# Two helices against a dehydratase: what the interface asks of each position

## The two chains

Our target was a 3-hydroxyacyl-ACP dehydratase from *Acinetobacter*, an enzyme family that works in fatty acid synthesis.

Target sequence: MGQFIPMAQCVAQEADKLQFKAKVNKELLAFEGHFPEFAVFPGVAQIAMVQQIISQYFASLGVIQRIEQLRFQNFILPDQEIFIVLEQTEQSMNFKLTNAAQDVVASGRLFFKDEQPKDQQS

The binder was a 92-residue minibinder.

Starting binder sequence: DRLIELLKRLNRRTSDLTAESLDEAQDAEDEEGAREALERFIRKLRKLLERLAEEAGGDEEAIRIIRALFYYAYNDFLALIELLLINRERER

Predicted complex (target, then binder):
């Protein structure tokens, strides 16, 4: 019984901003079938981890329908600790992942079924 | 130091390409349109990485990293498109 992604622990809660931490253990199933000499926690696994948090803390939003301004700026290597910030805005939810050195790992804007893509009244 | 700078250049350019291509794929109305966006992504990604491999000038470690990033970016982009298409279908 293996886990695909880690469980994130909430470390701060504010009105429209939540912060989490997670350790990306080398035994996670997200590392299986990866590049043989350079195991990296894939971007789709990072998105799945963010969706898992949203399902727990913002269940009414449902599943991610669209991602804008998605950037993967640094790799997540096995056994690294990462920090996740989710910030709800009027039309979307922003996410940002950082590592222990405070480097940005990934960022983007998330949209859900009841929210329009970036331009509803163009 | 030099490897880190190469990774930063590759990551920035790759991230910009991924964002542009993901927007095209998400705006596609059907599977054929999404496939066309993927094909454009692959062509642009290949050209970018071929140019960077030429700049590496025979540095085998840099070339190995460039090949890994191509594999990683390609598979990640494909998996993201599939995830988002599945999510859109299930929320109907």
């Amino acid at each position: 019984m293996g886990q695909f992604i880690p469980m994130a622990q909430c470390v701060a809660q504010e009105a429209d901003k939540l912060q989490f931490k997670a350790k990306v253990n080398k035994e996670l199933l997200a590392f299986e079938g990866h590049f043989p000499e350079f195991a990296v926690f894939p971007g789709v696994a990072q998105i799945a981890m963010v969706q898992q948090i949203i399902s727990q803390y913002f269940a009414s939003l449902g599943v991610i329908q669209r991602i804008e301004q998605l950037r993967f700026q640094n790799f997540i290597l096995p056994d690294q600790e990462i920090f996740i910030v989710l910030e709800q805005t009027e039309q979307s939810m922003n996410f940002k992942l950082t590592n222990a050195a405070q480097d940005v790992v990934a960022s983007g804007r998330l949209f859900f079924k009841d929210e329009q893509p970036k331009d509803q009244q163009s | 130091d030099r490897l880190i700078e190469l990774l930063k250049r590759l990551n920035r350019r790759t991230s910009d390409l991924t964002a542009e291509s993901l927007d095209e794929a998400q705006d596609a109305e059907d599977e054929e349109g999404a496939r066309e966006a993927l094909e454009r992504f692959i062509r642009k990604l290949r050209k970018l990485l071929e140019r960077l491999a030429e700049e590496a000038g025979g540095d085998e470690e840099a070339i190995r990293i460039i090949r890994a990033l191509f594999y990683y970016a390609y598979n990640d982009f494909l998996a993201l498109i599939e995830l988002l298409l599945i999510n859109r279908e299930r929320e109907r």

Every structure and every binding effect I describe was computed from structural models, not measured at the bench. Whether any of these designs really binds is unknown.

## The site

The target offered a greasy patch with polar edges. Val44 and Ile47 sat on a helix, Gln65 to Glu68 on a strand, and loops around them brought in Phe35, Phe38, Pro42, Leu70, Phe72 and Phe75.

The binder met it with helices 1 and 3. On helix 1, Asn11 and Ser15 hydrogen-bonded to target backbone near Phe72, and Asp27 formed a salt bridge with Arg66. On helix 3, Tyr72 and Asp76 worked around Pro42 and Gly43, Leu80 lay against Val44 and Ile47, and Leu84 met Ile64 and Ile67.

Each mutant was compared with the current lead, the best design up to that point.

## The middle of helix 3 and the Phe72 loop

We began with L80I. Leu80 lay on the target's Val44 and Ile47. For this binder, L80I was predicted to be binding-neutral, so the lead stayed as it was. Ile80 kept Val44 and picked up Leu70 and Phe72, probably because it is just as greasy and about the same size.

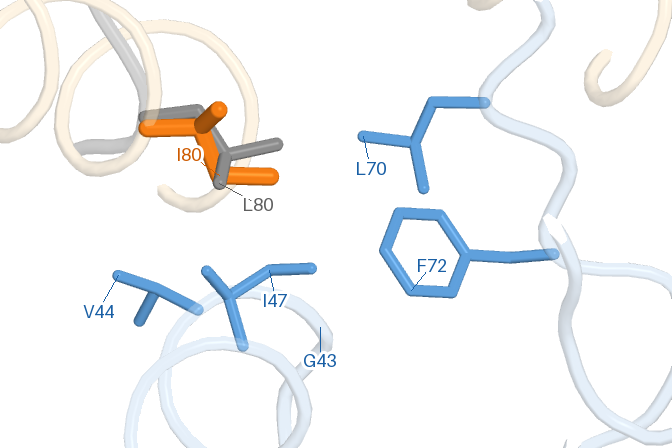
Close-up of L80I, with the old side chain in gray, the new one in orange and target residues Gly43, Val44, Ile47, Leu70 and Phe72 in blue. Only one of the repeated predictions is pictured each time, with dashes for its possible hydrogen bonds; only those that persist from model to model count as bonds in the text.

The next mutant paired N11M with Y71R. Asn11 hydrogen-bonded to the backbone of Phe72 and Gln73, and Tyr71 rested on Phe35. If you made both replacements, predicted binding stayed put, and neither was kept. Met11 lay across Phe72, Gln73, Asn74 and Phe75, while Arg71 held nothing steadily. Greasy contact may have made up for the lost hydrogen bonds.

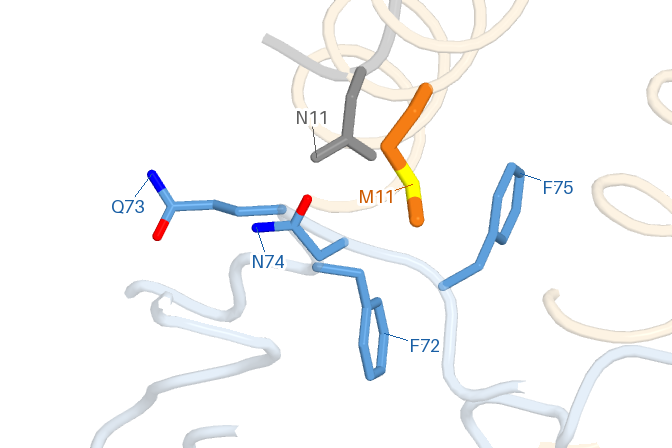
Close-up of N11M, with target residues Phe72, Gln73, Asn74 and Phe75.

Then came A79L with E91L. Ala79 touched Val44, and Glu91 lay along Val63 and Gln65. Here the pair lowered predicted binding, and the lead was unchanged. Leu79 still met only Val44, and Leu91 shifted to Gln65 and Lys113. A bulkier residue 79 may have crowded the helix, but the pair can't be separated.

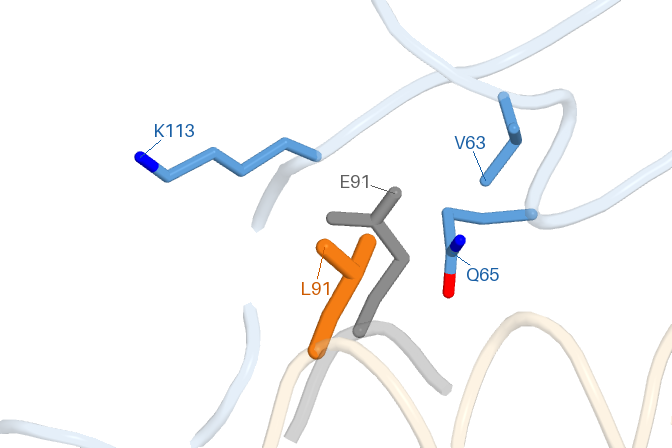
Close-up of E91L, with target residues Val63, Gln65 and Lys113.

Y71D was tested alone, again removing the tyrosine that rested on Phe35. If I had to sum up its predicted effect in a word, it'd be neutral; the lead stood. Asp71 had no lasting contact with the target, which suggests that the tyrosine's contact had been worth little.

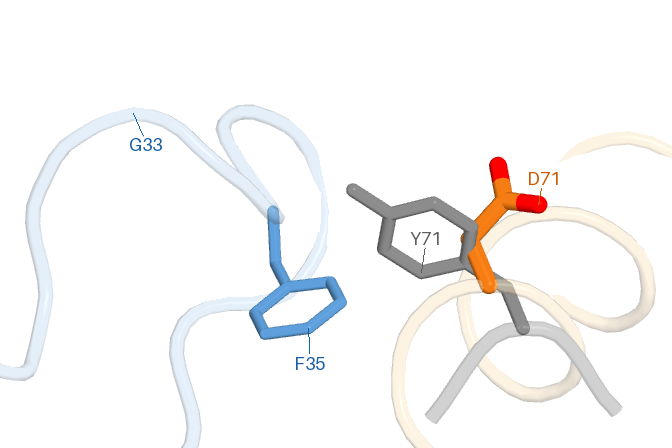
Close-up of Y71D, with target residues Gly33 and Phe35.

## The Arg66 strand and its neighbors

L84W replaced a leucine that sat against Ile64 and Ile67. Judged against the current lead, it was predicted to confer diminished binding, and it was dropped. Trp84 only grazed Gln65, and Leu80 lost its hold on Val44. The likely reason is size: the large ring system seems not to have fitted where leucine did.

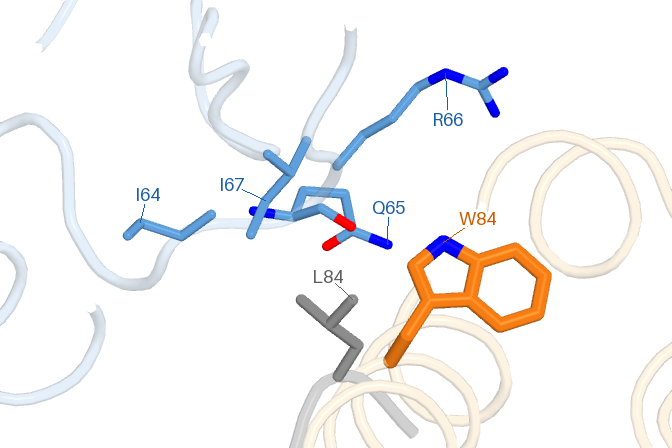
Close-up of L84W, with target residues Ile64, Gln65, Arg66 and Ile67.

The next mutant combined D27F and R64T. Asp27 made the salt bridge with Arg66, while Arg64 came only loosely near Glu37. The predicted outcome was a loss of binding, so the lead kept both original residues. Phe27 still lay on Arg66, but without a charge it could not replace the salt bridge. Thr64 reached nothing steadily, and the two effects remain tangled.

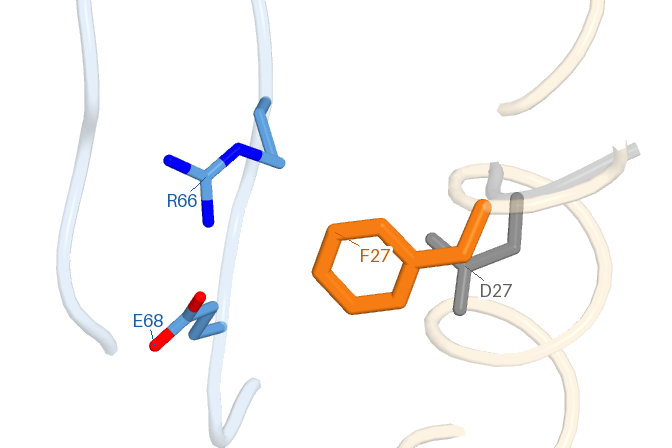
Close-up of D27F, with target residues Arg66 and Glu68.

L69V and L83D came together. Leu69 touched Phe75, and Leu83 skimmed Val44 and Ile47. For this binder, the pair was predicted to be binding-neutral, and the lead did not change. Val69 kept Phe75, as another greasy side chain might. Tyr72 lost several contacts near Pro42, and the model doesn't show why that cost nothing.

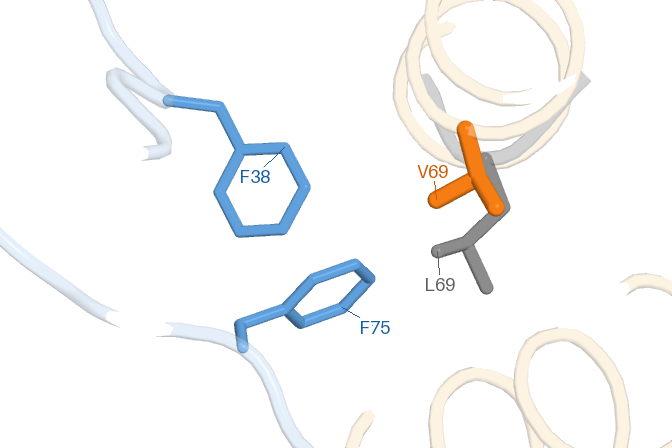
Close-up of L69V, with target residues Phe38 and Phe75.

## The Val44 pocket and the ends of helix 3

L80R returned to the leucine on Val44 and Ile47. If you made this replacement, predicted binding went down sharply, and the lead stayed put. The model could not place the mutant reliably, so there were no new contacts to read. A positive charge facing two aliphatic side chains is the probable trouble.

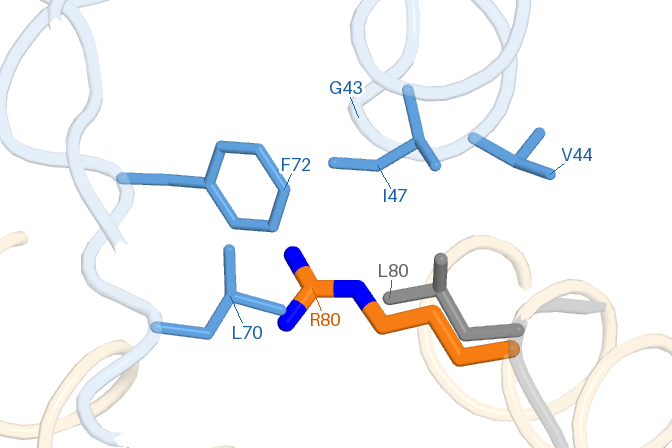
Close-up of L80R, with the variant laid onto the earlier design's pose and target residues Gly43, Val44, Ile47, Leu70 and Phe72.

D76K was joined by R88L. Asp76 touched Pro42 and Gly43, and its side chain hydrogen-bonded to the backbone of Gly43 and Val44; Arg88 just brushed Gln65. Here the pair lowered predicted binding by a large margin, and the lead was retained. Again the placement was unreliable. Reversing the charge at 76 is a plausible cause, though R88L can't be excluded.

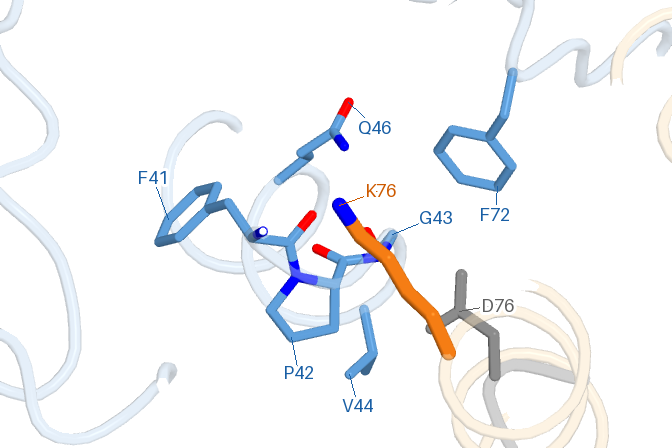
Close-up of D76K, with the variant laid onto the earlier design's pose and target residues Phe41, Pro42, Gly43, Val44, Gln46 and Phe72.

E91A removed the side chain lying on Val63 and Gln65. Its predicted effect, in a word, was neutral, and the lead went on unaltered. Ala91 touched nothing steadily, while Asp16 gained a salt bridge with Arg71. The glutamate's own contacts were apparently dispensable.

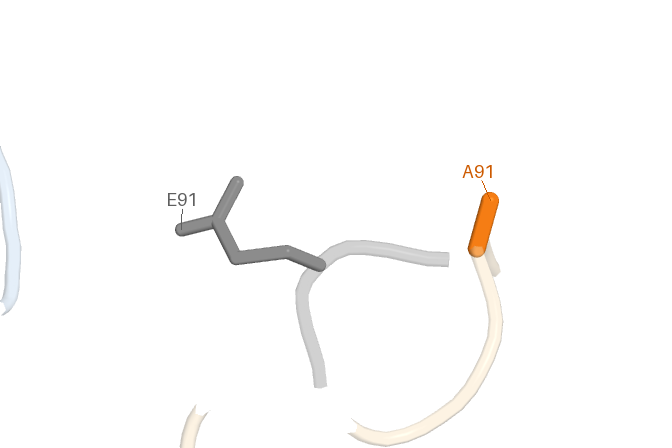
Close-up of E91A, with the old binder laid onto the new pose and no target residue close enough to be drawn.

## Helix 1, from the Phe72 loop to Glu68

N11M came back, this time with I4E. Asn11 still had its hydrogen bonds to the backbone of Phe72 and Gln73; Ile4 had no steady contact. Judged against the current lead, the pair was predicted to confer improved binding, and both replacements were carried forward. Met11 again covered Phe72 through Phe75, and Glu4 touched nothing. Greasy contact at 11 may have helped, but the pair shares the credit.

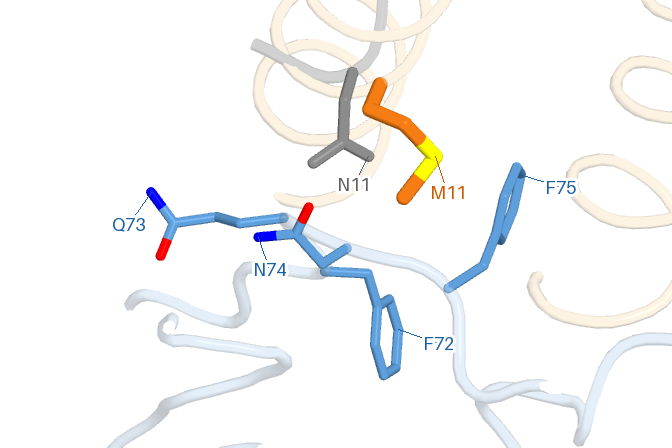
Close-up of N11M, with target residues Phe72, Gln73, Asn74 and Phe75.

On that new lead, L69Y was paired with D76E. Leu69 lay on Phe38 and Phe75, and Asp76 held its place at Pro42, Gly43 and Val44. The predicted outcome was no real change in binding, so neither was kept. Tyr69 moved to Phe35. Glu76 kept both backbone hydrogen bonds, as a residue with the same charge plausibly could, but lost its packing on Gly43.

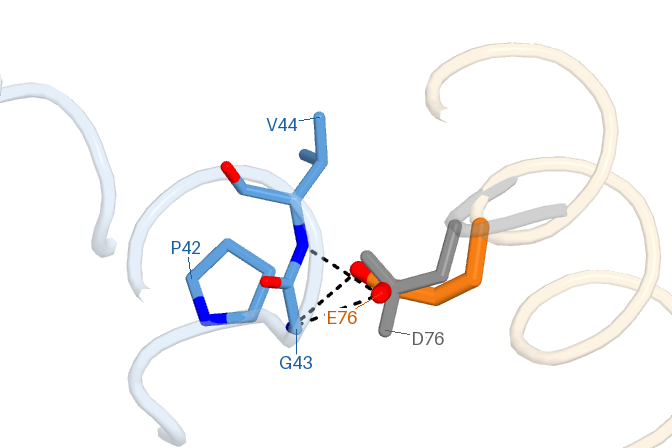
Close-up of D76E, with target residues Pro42, Gly43 and Val44.

L7S and D23E followed. Leu7 grazed Phe75, and Asp23 hovered near Arg66, Ile67 and Glu68. For this binder, the pair was predicted to help binding, and both joined the lead. Ser7 had no steady contact. Glu23 lay on Glu68 and hydrogen-bonded through its side chain to the backbone of Gln69, perhaps thanks to its extra length. Neither replacement was tested alone.

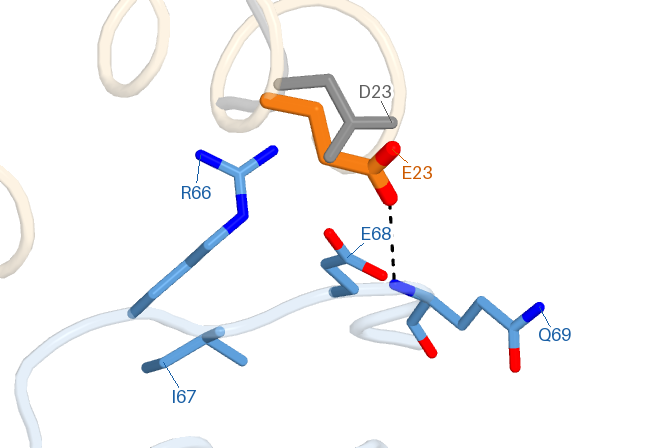
Close-up of D23E, with target residues Arg66, Ile67, Glu68 and Gln69.

## Helix 3 against the aromatic loops

Y72I came with L84W. In this lead, Tyr72 packed against Val40 and hydrogen-bonded to the backbone of Phe38 and Val40, while Leu84 met Ile64 and Gln65. If you made both replacements, predicted binding went down by a wide margin, and the lead was untouched. Ile72 reached Phe35, Val40 and Phe75 but has no hydroxyl for those hydrogen bonds. Trp84 again only skimmed Gln65, so the blame is shared.

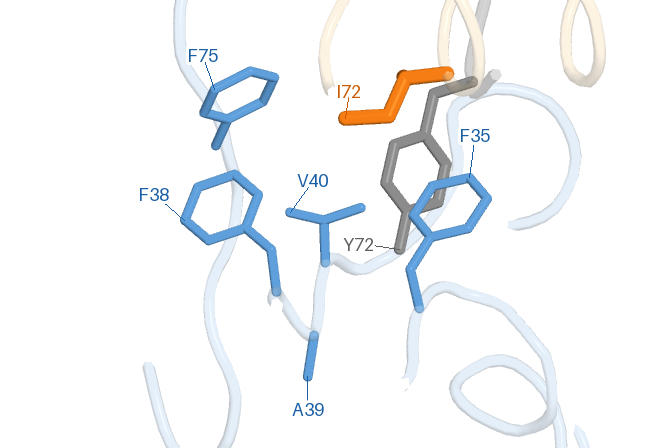
Close-up of Y72I, with target residues Phe35, Phe38, Ala39, Val40 and Phe75.

R64E changed the arginine loosely placed near Glu37. Here it lowered predicted binding, and Arg64 stayed in the lead. Glu64 now faced Glu37, and repulsion between like charges is the simplest explanation.

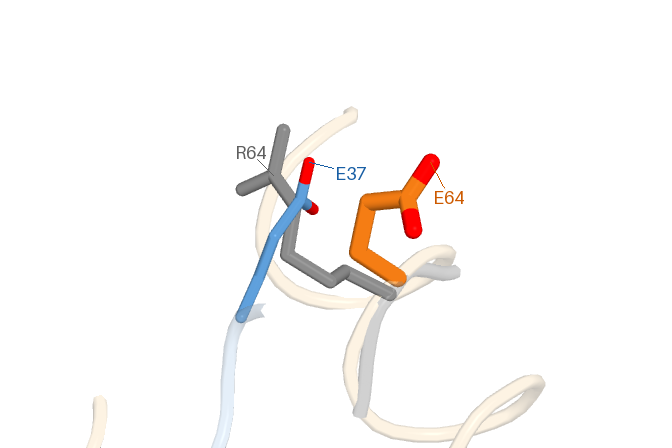
Close-up of R64E, with target residue Glu37.

L69Y was then tried by itself, replacing the leucine on Phe75. In a word, its predicted effect was better, and Tyr69 entered the lead. It kept the contact with Phe75, and Tyr72 now touched Pro42 and Phe75 too. A larger, aromatic side chain probably suited this ring-rich corner.

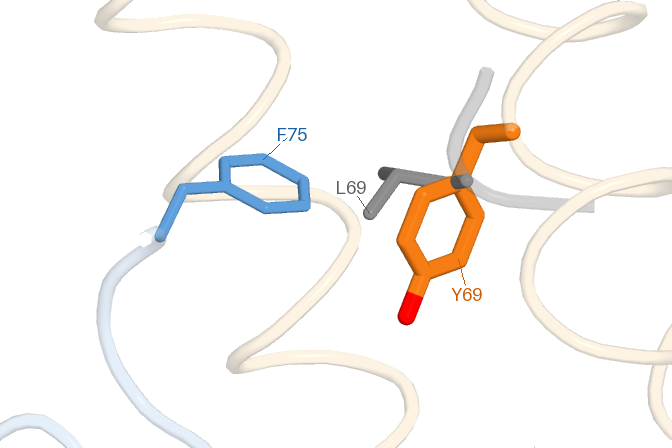
Close-up of L69Y, with target residue Phe75.

I65F and L84M came as a pair. Ile65 had no steady contact; Leu84 lay on Ile64 and Ile67. Judged against the current lead, they were predicted to confer no change in binding, and they were not adopted. Phe65 found Phe38, and Met84 spread over Ile64 to Ile67, but Arg64 lost its salt bridge with Glu37. Those gains and losses may have cancelled.

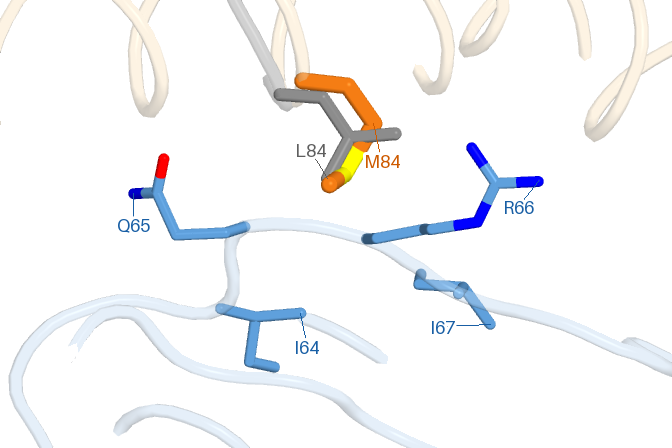
Close-up of L84M, with target residues Ile64, Gln65, Arg66 and Ile67.

K8R joined Y72F. Lys8 touched Asn74, and Tyr72 lay among His34, Val40, Pro42 and Phe75. The predicted outcome was a severe loss of binding, and the lead kept both residues. Arg8 held nothing steadily; Phe72 touched only Phe38 and Val40. Phenylalanine is nearly as large as tyrosine, so bulk alone doesn't explain this, and the contacts don't settle which replacement mattered more.

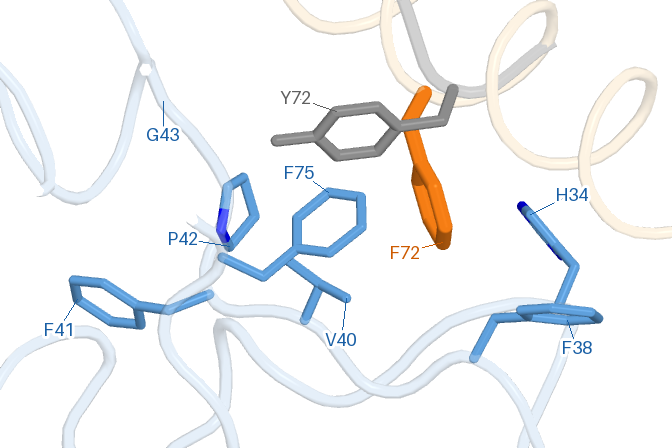
Close-up of Y72F, with target residues His34, Phe38, Val40, Phe41, Pro42, Gly43 and Phe75.

Last, L84M stood alone, replacing the leucine on Ile64 and Ile67. For this binder, it was predicted to hinder binding, and the lead held. Met84 kept both isoleucines and added Gln65, so its contacts don't explain the drop.

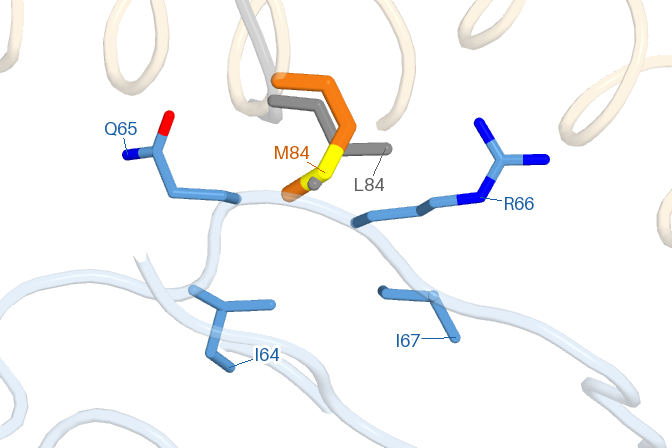
Close-up of L84M, with target residues Ile64, Gln65, Arg66 and Ile67.

The overall best was therefore the lead carrying I4E, N11M, L7S, D23E and L69Y, predicted to bind far better than the start.

Final binder sequence: DRLEELSKRLMRRTSDLTAESLEEAQDAEDEEGAREALERFIRKLRKLLERLAEEAGGDEEAIRIIRAYFYYAYNDFLALIELLLINRERER

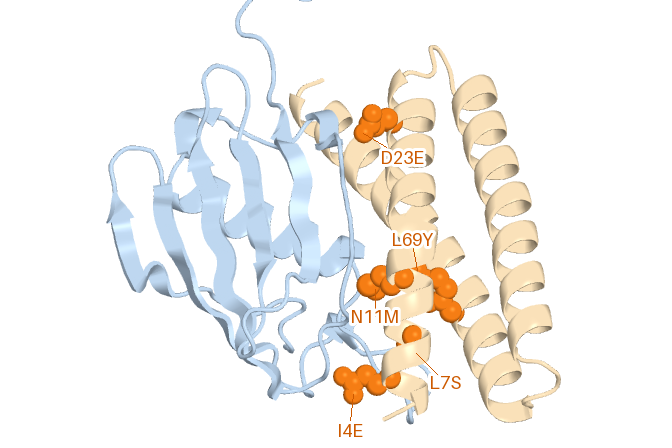
The whole final complex, with the target in pale blue, the binder in pale orange and the side chains that differ from the start as orange spheres.

## What this target wants from a binder

The predictions favor a greasy core on helix 3. Position 80, facing Val44 and Ile47, accepted leucine or isoleucine but not arginine. Position 84, facing Ile64 and Ile67, did best with leucine: tryptophan looked too big, and methionine alone also fell short.

Around the aromatic loops, they favor tyrosine at 69, near Phe75. Tyrosine at 72 also looks worth keeping, although both of its replacements were tested alongside other changes.

At the polar edges, charge should complement the target. Arginine at 64 suits Glu37, and glutamate there does not. Aspartate at 27 suits Arg66, and an acid at 76 suits the Gly43 and Val44 backbone, though the evidence for both comes from paired changes. On helix 1, methionine at 11 and glutamate at 23 appeared in improved pairs, so each is promising rather than proven.

Positions 71 and 91 matter less: losing their contacts cost nothing in the predictions. What to avoid is a charge buried against Val44, an acid facing Glu37, or oversized rings at position 84.